# Shaping a nanobody against a bacterial DNA repair methyltransferase

The target was a bacterial methylated-DNA--[protein]-cysteine S-methyltransferase, a protein that repairs DNA by transferring an alkyl group from a damaged base to its own cysteine. The site comprised a largely hydrophobic helical surface and neighbouring loops.

Target sequence: MVSYQRIYRVVRRIPQGRVATYGQVASLAGLAGHARQVGYALHALPDGTIVPWHRVVNAAGRISARATPGGDLVQRLLLEREGIRLDARGRVSLDQVRWKPRARVGAG

Starting nanobody (VHH): EVQLVESGGGQVETGGSLRLSCQASGSNLNLLFMAWFRQRPGKEREFVATIWGDDDSTTYGSSVKGRFTISRDNAKSTVYLQMNSLKPEDTAVYYCYAYSFATESWGQGTQVTVSS

Here is the predicted structure of the unmutated complex.
Amino acid sequence: MVSYQRIYRVVRRIPQGRVATYGQVASLAGLAGHARQVGYALHALPDGTIVPWHRVVNAAGRISARATPGGDLVQRLLLEREGIRLDARGRVSLDQVRWKPRARVGAG
Amino acid sequence: EVQLVESGGGQVETGGSLRLSCQASGSNLNLLFMAWFRQRPGKEREFVATIWGDDDSTTYGSSVKGRFTISRDNAKSTVYLQMNSLKPEDTAVYYCYAYSFATESWGQGTQVTVSS
Repeated sequence: MVSYQRIYRVVRRIPQGRVATYGQVASLAGLAGHARQVGYALHALPDGTIVPWHRVVNAAGRISARATPGGDLVQRLLLEREGIRLDARGRVSLDQVRWKPRARVGAG
Repeated sequence: EVQLVESGGGQVETGGSLRLSCQASGSNLNLLFMAWFRQRPGKEREFVATIWGDDDSTTYGSSVKGRFTISRDNAKSTVYLQMNSLKPEDTAVYYCYAYSFATESWGQGTQVTVSS
């Protein structure tokens, strides 16, 4: 999917120790208003790619409640290894850790 | 493709010890971490312990901390779970888990039964 590759390129830009929301990723990928497409793209990730899907959270800063056993625990482990604190409900402080890409000349 | 084979399960009395093993094989064995999960009767799977591939650092679930130890052999293909001071509440199917970003693998599980 061409839109999946745009989503993956955006997600690769999220720095270690930072997160982005599904809506933020969608907007940066040229898919504003289509946050669900980000979820589909991350679910469809092929083997062998190093796309940091774990750095994508919902608008409340909450990690996903996955249908697969232990899936939310994997995301929590990955984020905590990067120094991101999560509360008991799996939420990060977006005010403190949300990725704020710089608006430099040519951005956008 | 990573294949995981658990062994070492069985029946033991309260206060006893068991050592579980998980041998990883296949392609792409540069794993980010390996872990143990368990599923107690009537419960969902829960986290037990993790060992990280780059520095062997470990993390434990609160119910097993201080009693269980995860480790890895020098060949890096086998992960162990040493379970001491076992309680009836530790009765579960124990699953080995391996993760690299786009790939995850589960073992088939090994039964641990702790009798009163």

Residues are numbered sequentially along each chain, not by an antibody scheme. All structures and effects on binding were computed, so they are plausible estimates rather than measurements.

At the start, binder F33 in CDR1, W52 in CDR2, Y97 and Y99 in CDR3, and framework F37 and F47 covered target L73, V74, L77 and L78. Binder D54 and D55 formed salt bridges with target R81.

## Design 1

With F33→W + D55→N + Y99→S + A102→V, predicted binding was greatly reduced, and the starting sequence remained the working design. Binder F33 and Y99 had rested on target L77 and L78, while D55 paired with target R81. The variant could not be placed reliably, so disturbed packing and lost charge were only possible explanations.

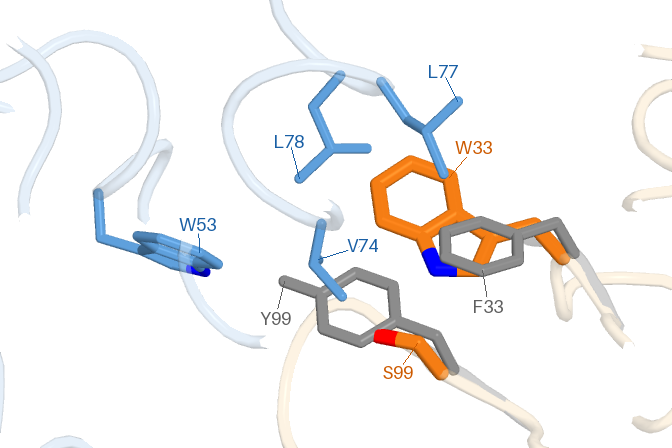
F33→W + Y99→S overlaid on the earlier pose, with old side chains gray, new ones orange, and target W53, V74, L77 and L78 blue. Throughout, dashed lines are the polar contacts of just the one model drawn; the description keeps to bonds found in a majority of the models.

## Design 2

F101→R + A102→R ranked better and became the working design. Binder F101 had touched target I50 and H54; R101 lay against target G48 and I50, with a backbone hydrogen bond to G48. Binder A102 had only grazed the target, whereas R102 reached its L45, T49 and W53. Arginine's long chain can lie along nonpolar surfaces while leaving its charge exposed, which may have helped, though neither substitution was tested alone.

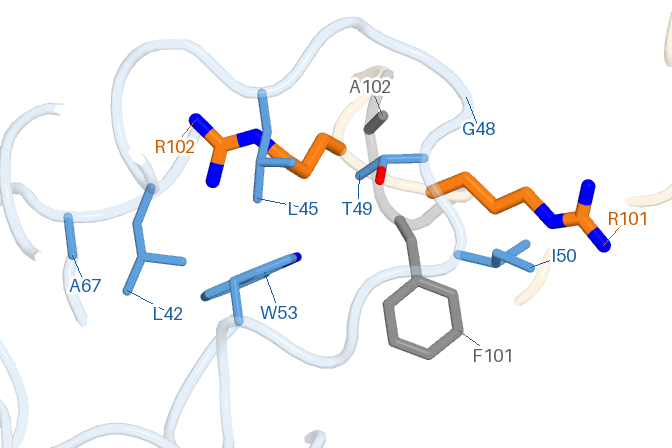
F101→R + A102→R beside target L45, G48, T49, I50 and W53.

## Design 3

L31→F + S57→A + R102→A + E104→D scored far below the working design and was dropped. No dependable pose emerged. Binder L31 and E104 had made little or no contact, so the alanines were likelier causes: they removed the S57 hydroxyl that bonded to target R81 and the R102 chain that covered target L45, T49 and W53.

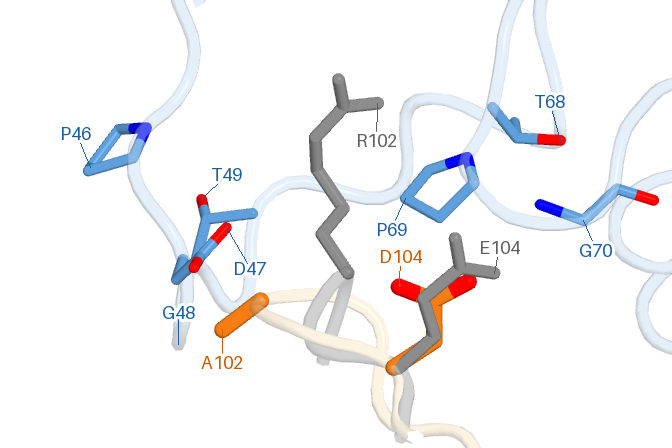
R102→A + E104→D superimposed on the earlier pose, near target D47, T49, P69 and G70.

## Design 4

The predicted effect of F33→A + Y99→R was strongly negative, and the pair was discarded. The binder's rings had covered target V74, L77 and L78. Shrinking one and replacing the other with a charged side chain probably suited this oily patch poorly, although the variant's position was too uncertain to show it.

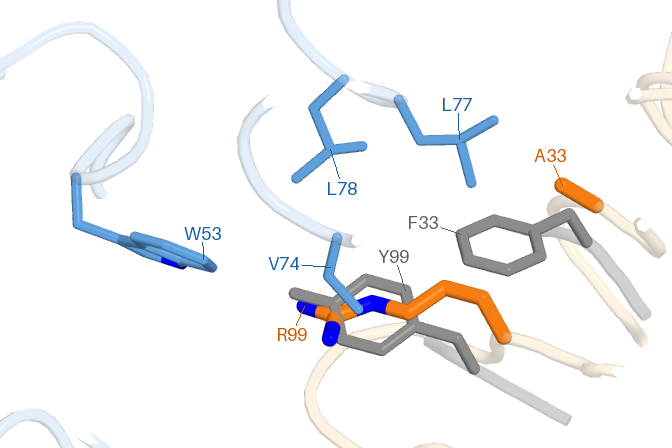
F33→A + Y99→R with target W53, V74, L77 and L78.

## Design 5

D54→E + D55→N + S57→R + R101→W gave a much poorer predicted binder, leaving the working design in place. Binder D54, D55 and S57 had all engaged target R81, and R101 had met target G48 and I50. No trustworthy complex was obtained, but removing an acid and adding a positive charge plausibly made CDR2 less hospitable to the target's arginine.

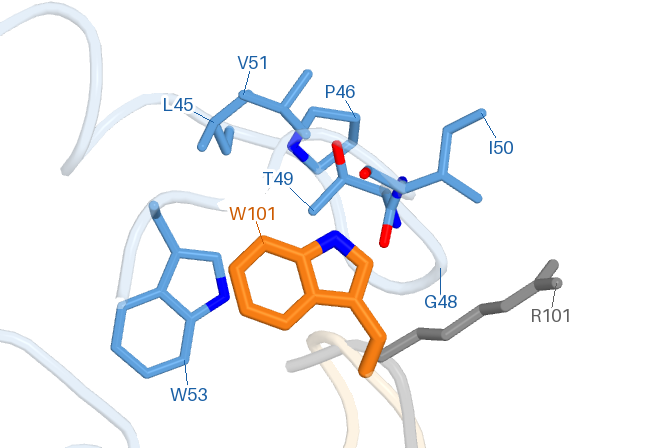
R101→W laid onto the earlier pose, near target G48, T49, I50 and W53.

## Design 6

After F33→L + D54→S + Y99→F + R102→L, predicted binding was reduced, and none was kept. Binder residue 33 moved from target L77 to V74, and residue 99 exchanged target L78 for W53. Binder S54 only brushed target R81, with no salt bridge, while L102 retained target L45 and W53 but lost T49. Binder R101 also lost its backbone bond to target G48. New contacts with target T68 and G70 apparently did not compensate.

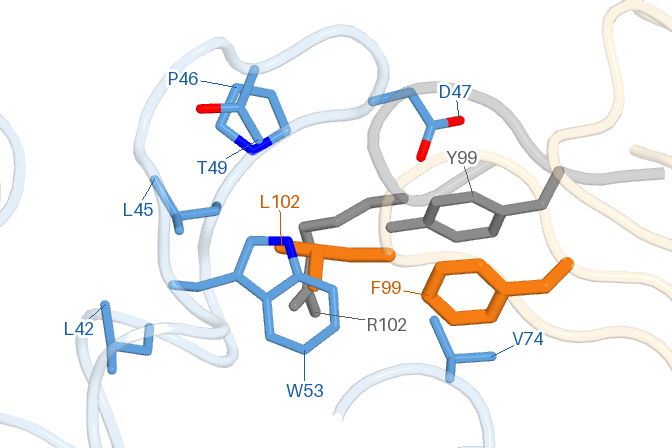
Y99→F + R102→L among target L45, T49, W53 and V74.

## Design 7

T50→V + W52→Y + R101→L + R102→E ranked far worse and was set aside. Binder W52 had spanned target L77, L78 and R81, and R102 had lain on target L45, T49 and W53. The new contacts could not be established. A smaller ring may have covered less surface, and glutamate may have been unwelcome near target D47.

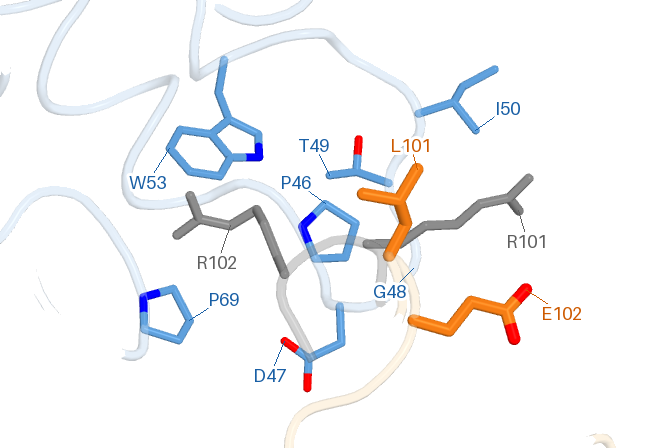
R101→L + R102→E overlaid on the earlier pose, beside target D47, G48, I50 and W53.

## Design 8

Y97→T + R101→G + T103→H + E104→S scored above the working design and replaced it. Binder G101 traded arginine's contacts at target G48 and I50 for a hydrogen bond from its backbone to target W53. Binder H103 bonded through its backbone to target D47, which threonine had simply touched. Binder T97 lost hold of target V74 and S104 barely reached it, but binder F33 spread onto target V74 and L78. Smaller side chains and glycine's flexibility may together have let CDR3 settle differently.

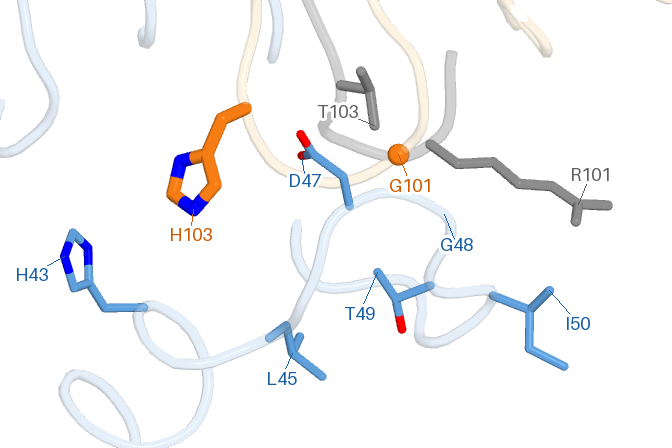
R101→G + T103→H near target H43, D47, G48 and I50.

## Design 9

Predicted binding was sharply reduced by W52→F + S57→Q + R102→M + H103→S, which was not carried forward. The nanobody shifted on the target. Binder F52 exchanged target L78 for L77, M102 lacked arginine's hydrogen bond to the target L42 backbone, and S103 lost touch with target D47. Binder Q57 gained a hydrogen bond to target R81, but D54 lost its salt bridge there. So broad a rearrangement could not be traced to one substitution.

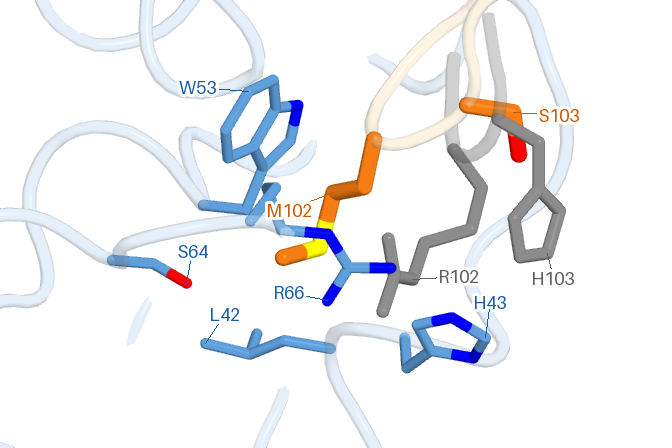
R102→M + H103→S with the old binder laid onto the new pose, near target L42, H43, W53 and R66.

## Design 10

S57→V + Y99→A + H103→S + S104→Y was a far poorer predicted binder and was rejected. Binder Y99 had pressed against target W53, V74 and L78, while S104 had just reached V74. Alanine may have left a hollow and the new tyrosine may have crowded the interface, but there was no reliable pose to check.

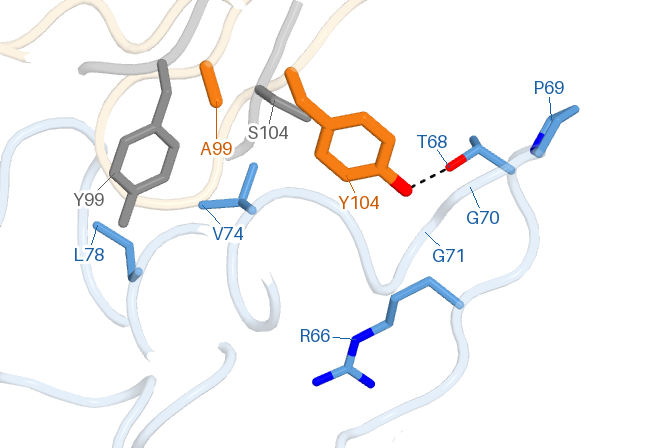
Y99→A + S104→Y with target P69, G70, V74 and L78.

## Design 11

For W52→N + G101→R, the predicted effect was strongly negative, so the working design stood. Binder W52 had covered target L78 and R81, a surface that small, polar asparagine would struggle to match. Arginine at binder position 101 had been acceptable earlier, but might no longer have fitted a loop whose backbone bonded to target W53. The variant's placement was unresolved.

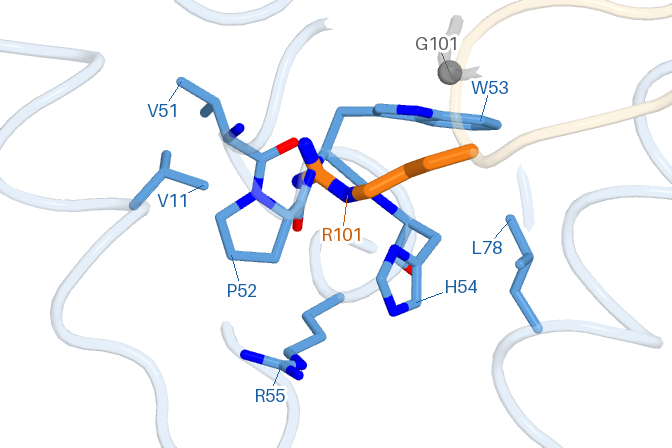
G101→R superimposed on the earlier pose, near target V51, P52, W53 and H54.

## Design 12

L32→M + G101→I ranked much worse and was dropped. Binder M32 lost leucine's marginal contacts. Where G101 had bonded to target W53, I101 merely skimmed target D47, G48 and T49. Its binder neighbours suffered too: S100 lost its backbone bond to target G48, and R102 left target L45. This suggested that branched isoleucine distorted the loop, although it was not tested alone.

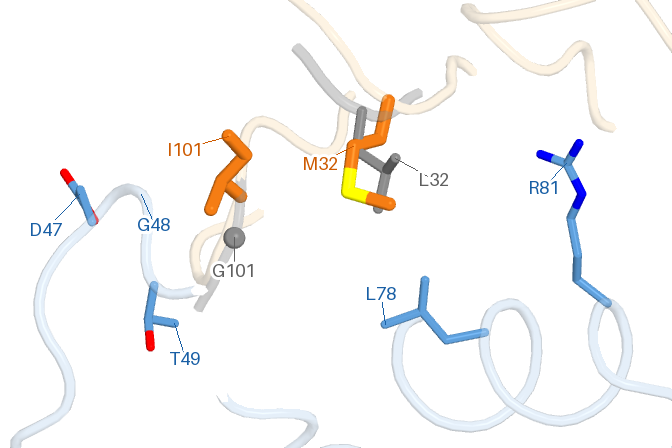
L32→M + G101→I with target D47, G48, T49, L78 and R81.

## Design 13

F33→W + R102→D scored far below the working design and was not retained. Binder F33 had nestled among target V74, L77 and L78, while R102 bonded to the target L42 backbone and covered L45 and W53. Aspartate could neither reach as far nor donate that bond, and tryptophan may have been too large. Without a credible pose, both explanations stayed tentative.

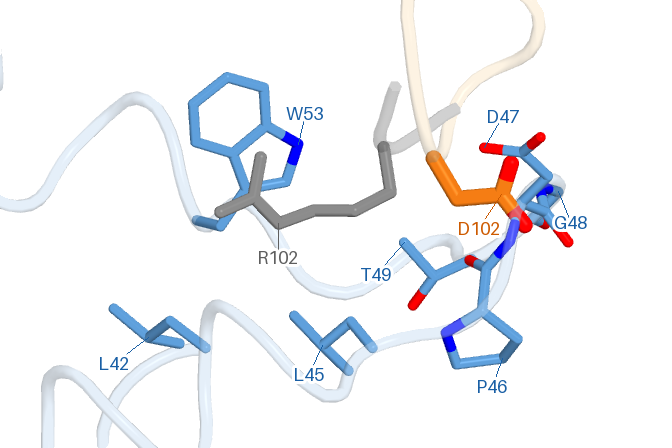
R102→D laid onto the earlier pose, beside target L42, L45, D47 and W53.

## Design 14

With Y99→L, predicted binding was improved, and this became the working design. Leucine kept tyrosine's contacts with target W53, V74 and L78 while giving up its hydrogen bond to W53. Nearby, binder H103 switched from target D47 to H43, touching it and bonding to its backbone, and binder S104 settled against target V74. This lone substitution suggested that hydrophobic fit mattered more here than the hydroxyl.

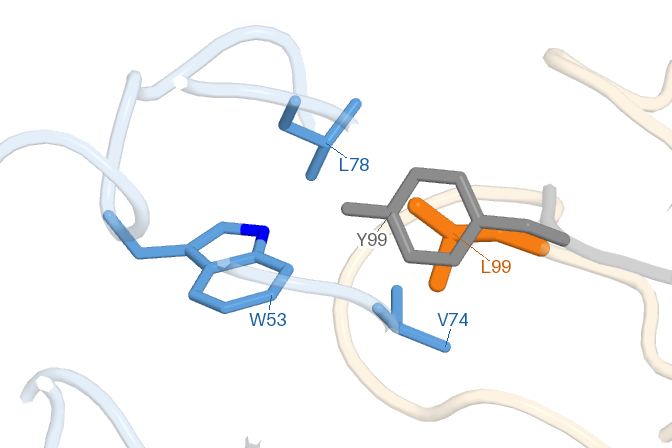
Y99→L among target W53, V74 and L78.

## Design 15

H103→T had a negative predicted effect, so histidine stayed. Binder H103 had rested on target H43 and bonded to its backbone; threonine instead formed hydrogen bonds with target D47. The ring's fit against H43 appeared to be worth more than those replacement bonds.

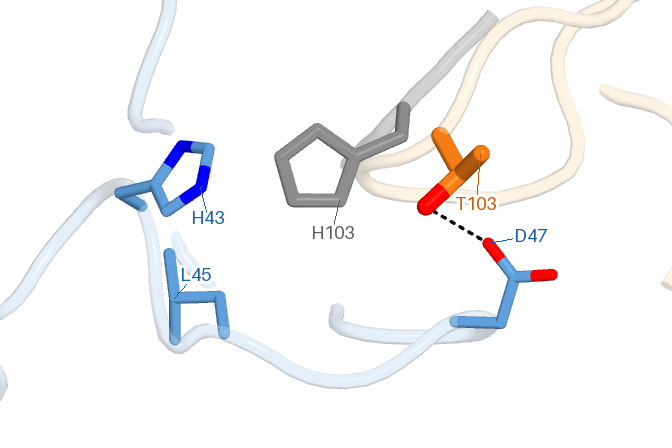
H103→T beside target H43, L45 and D47.

## Design 16

F33→L + D54→E + L99→V + R102→M ranked far worse and was discarded. Binder F33 and L99 had together covered target W53, V74, L77 and L78, and smaller side chains may have left gaps. Methionine could not reproduce arginine's bond to the target L42 backbone, and glutamate lengthened the acid facing target R81. The complex was too uncertain to distinguish these possibilities.

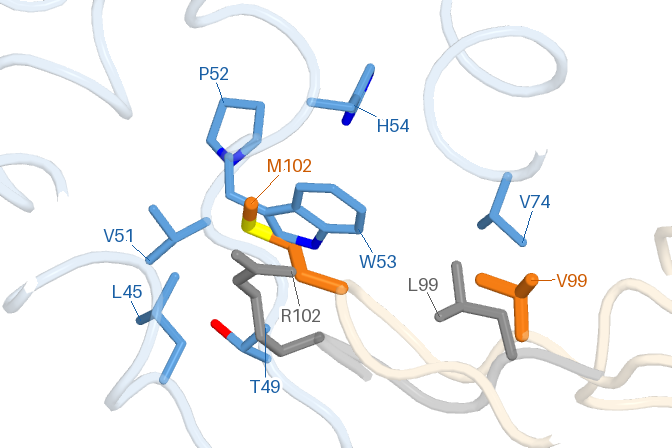
L99→V + R102→M overlaid on the earlier pose, near target L45, W53 and V74.

## Design 17

F33→Y + D54→E + S100→R + S104→R greatly reduced predicted binding and was not adopted. Binder S100 had bonded backbone to backbone with target G48, and S104 had sat against target V74. Arginines may have overcrowded these places, while tyrosine brought a hydroxyl to a position facing hydrophobic residues. No dependable arrangement was found to confirm this.

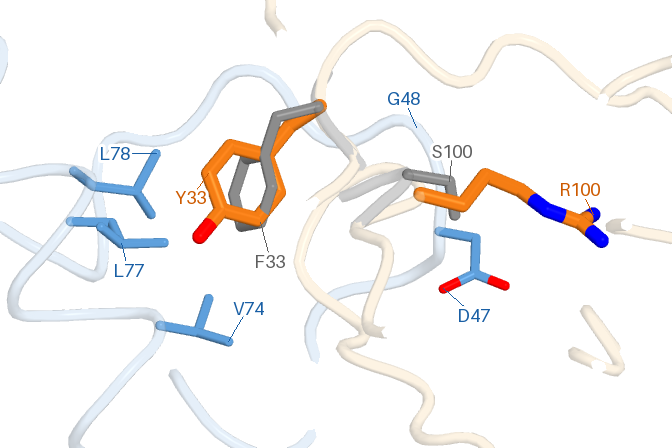
F33→Y + S100→R superimposed on the earlier pose, with target G48, V74, L77 and L78.

## What the predictions favor

Design 14 was the best overall, ranking far better than the start with a confidently predicted interface. Its net substitutions all lay in CDR3: Y97→T + Y99→L + F101→G + A102→R + T103→H + E104→S.

Final nanobody: EVQLVESGGGQVETGGSLRLSCQASGSNLNLLFMAWFRQRPGKEREFVATIWGDDDSTTYGSSVKGRFTISRDNAKSTVYLQMNSLKPEDTAVYYCTALSGRHSSWGQGTQVTVSS

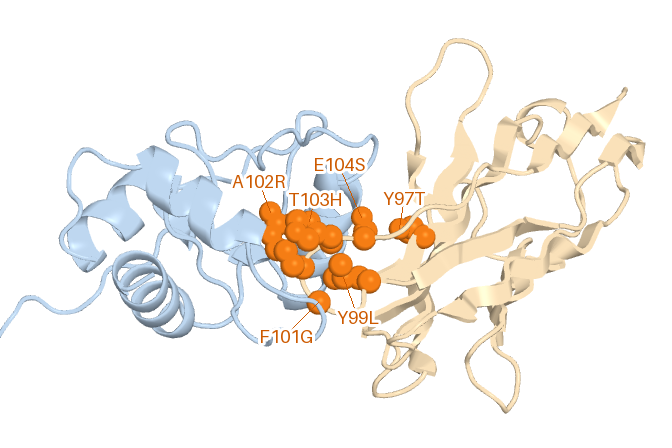
The whole final complex, with the target pale blue, the binder pale orange and side chains that differ from the start as orange spheres.

The predictions favor close hydrophobic cover over target L73, V74, L77 and L78, supplied by binder F33, W52 and L99 with framework F37, F47 and W106. Beside this patch, they favor binder D54 and D55 as acidic partners for target R81.

In the binder's CDR3, they favor small S100 and G101, whose backbones bond to target G48 and W53, and a small S104 against target V74. They also favor the long R102 reaching target L42, L45 and W53, and the H103 ring against target H43. Only leucine over tyrosine at 99 and histidine over threonine at 103 were isolated; the other preferences rest on contacts and combined substitutions.

On that evidence, the changes to avoid in the binder are resizing F33 or W52, altering the CDR2 aspartates, putting a small or charged residue at 99, crowding 100, 101 or 104, and replacing R102, whether with an acid or a hydrophobic side chain.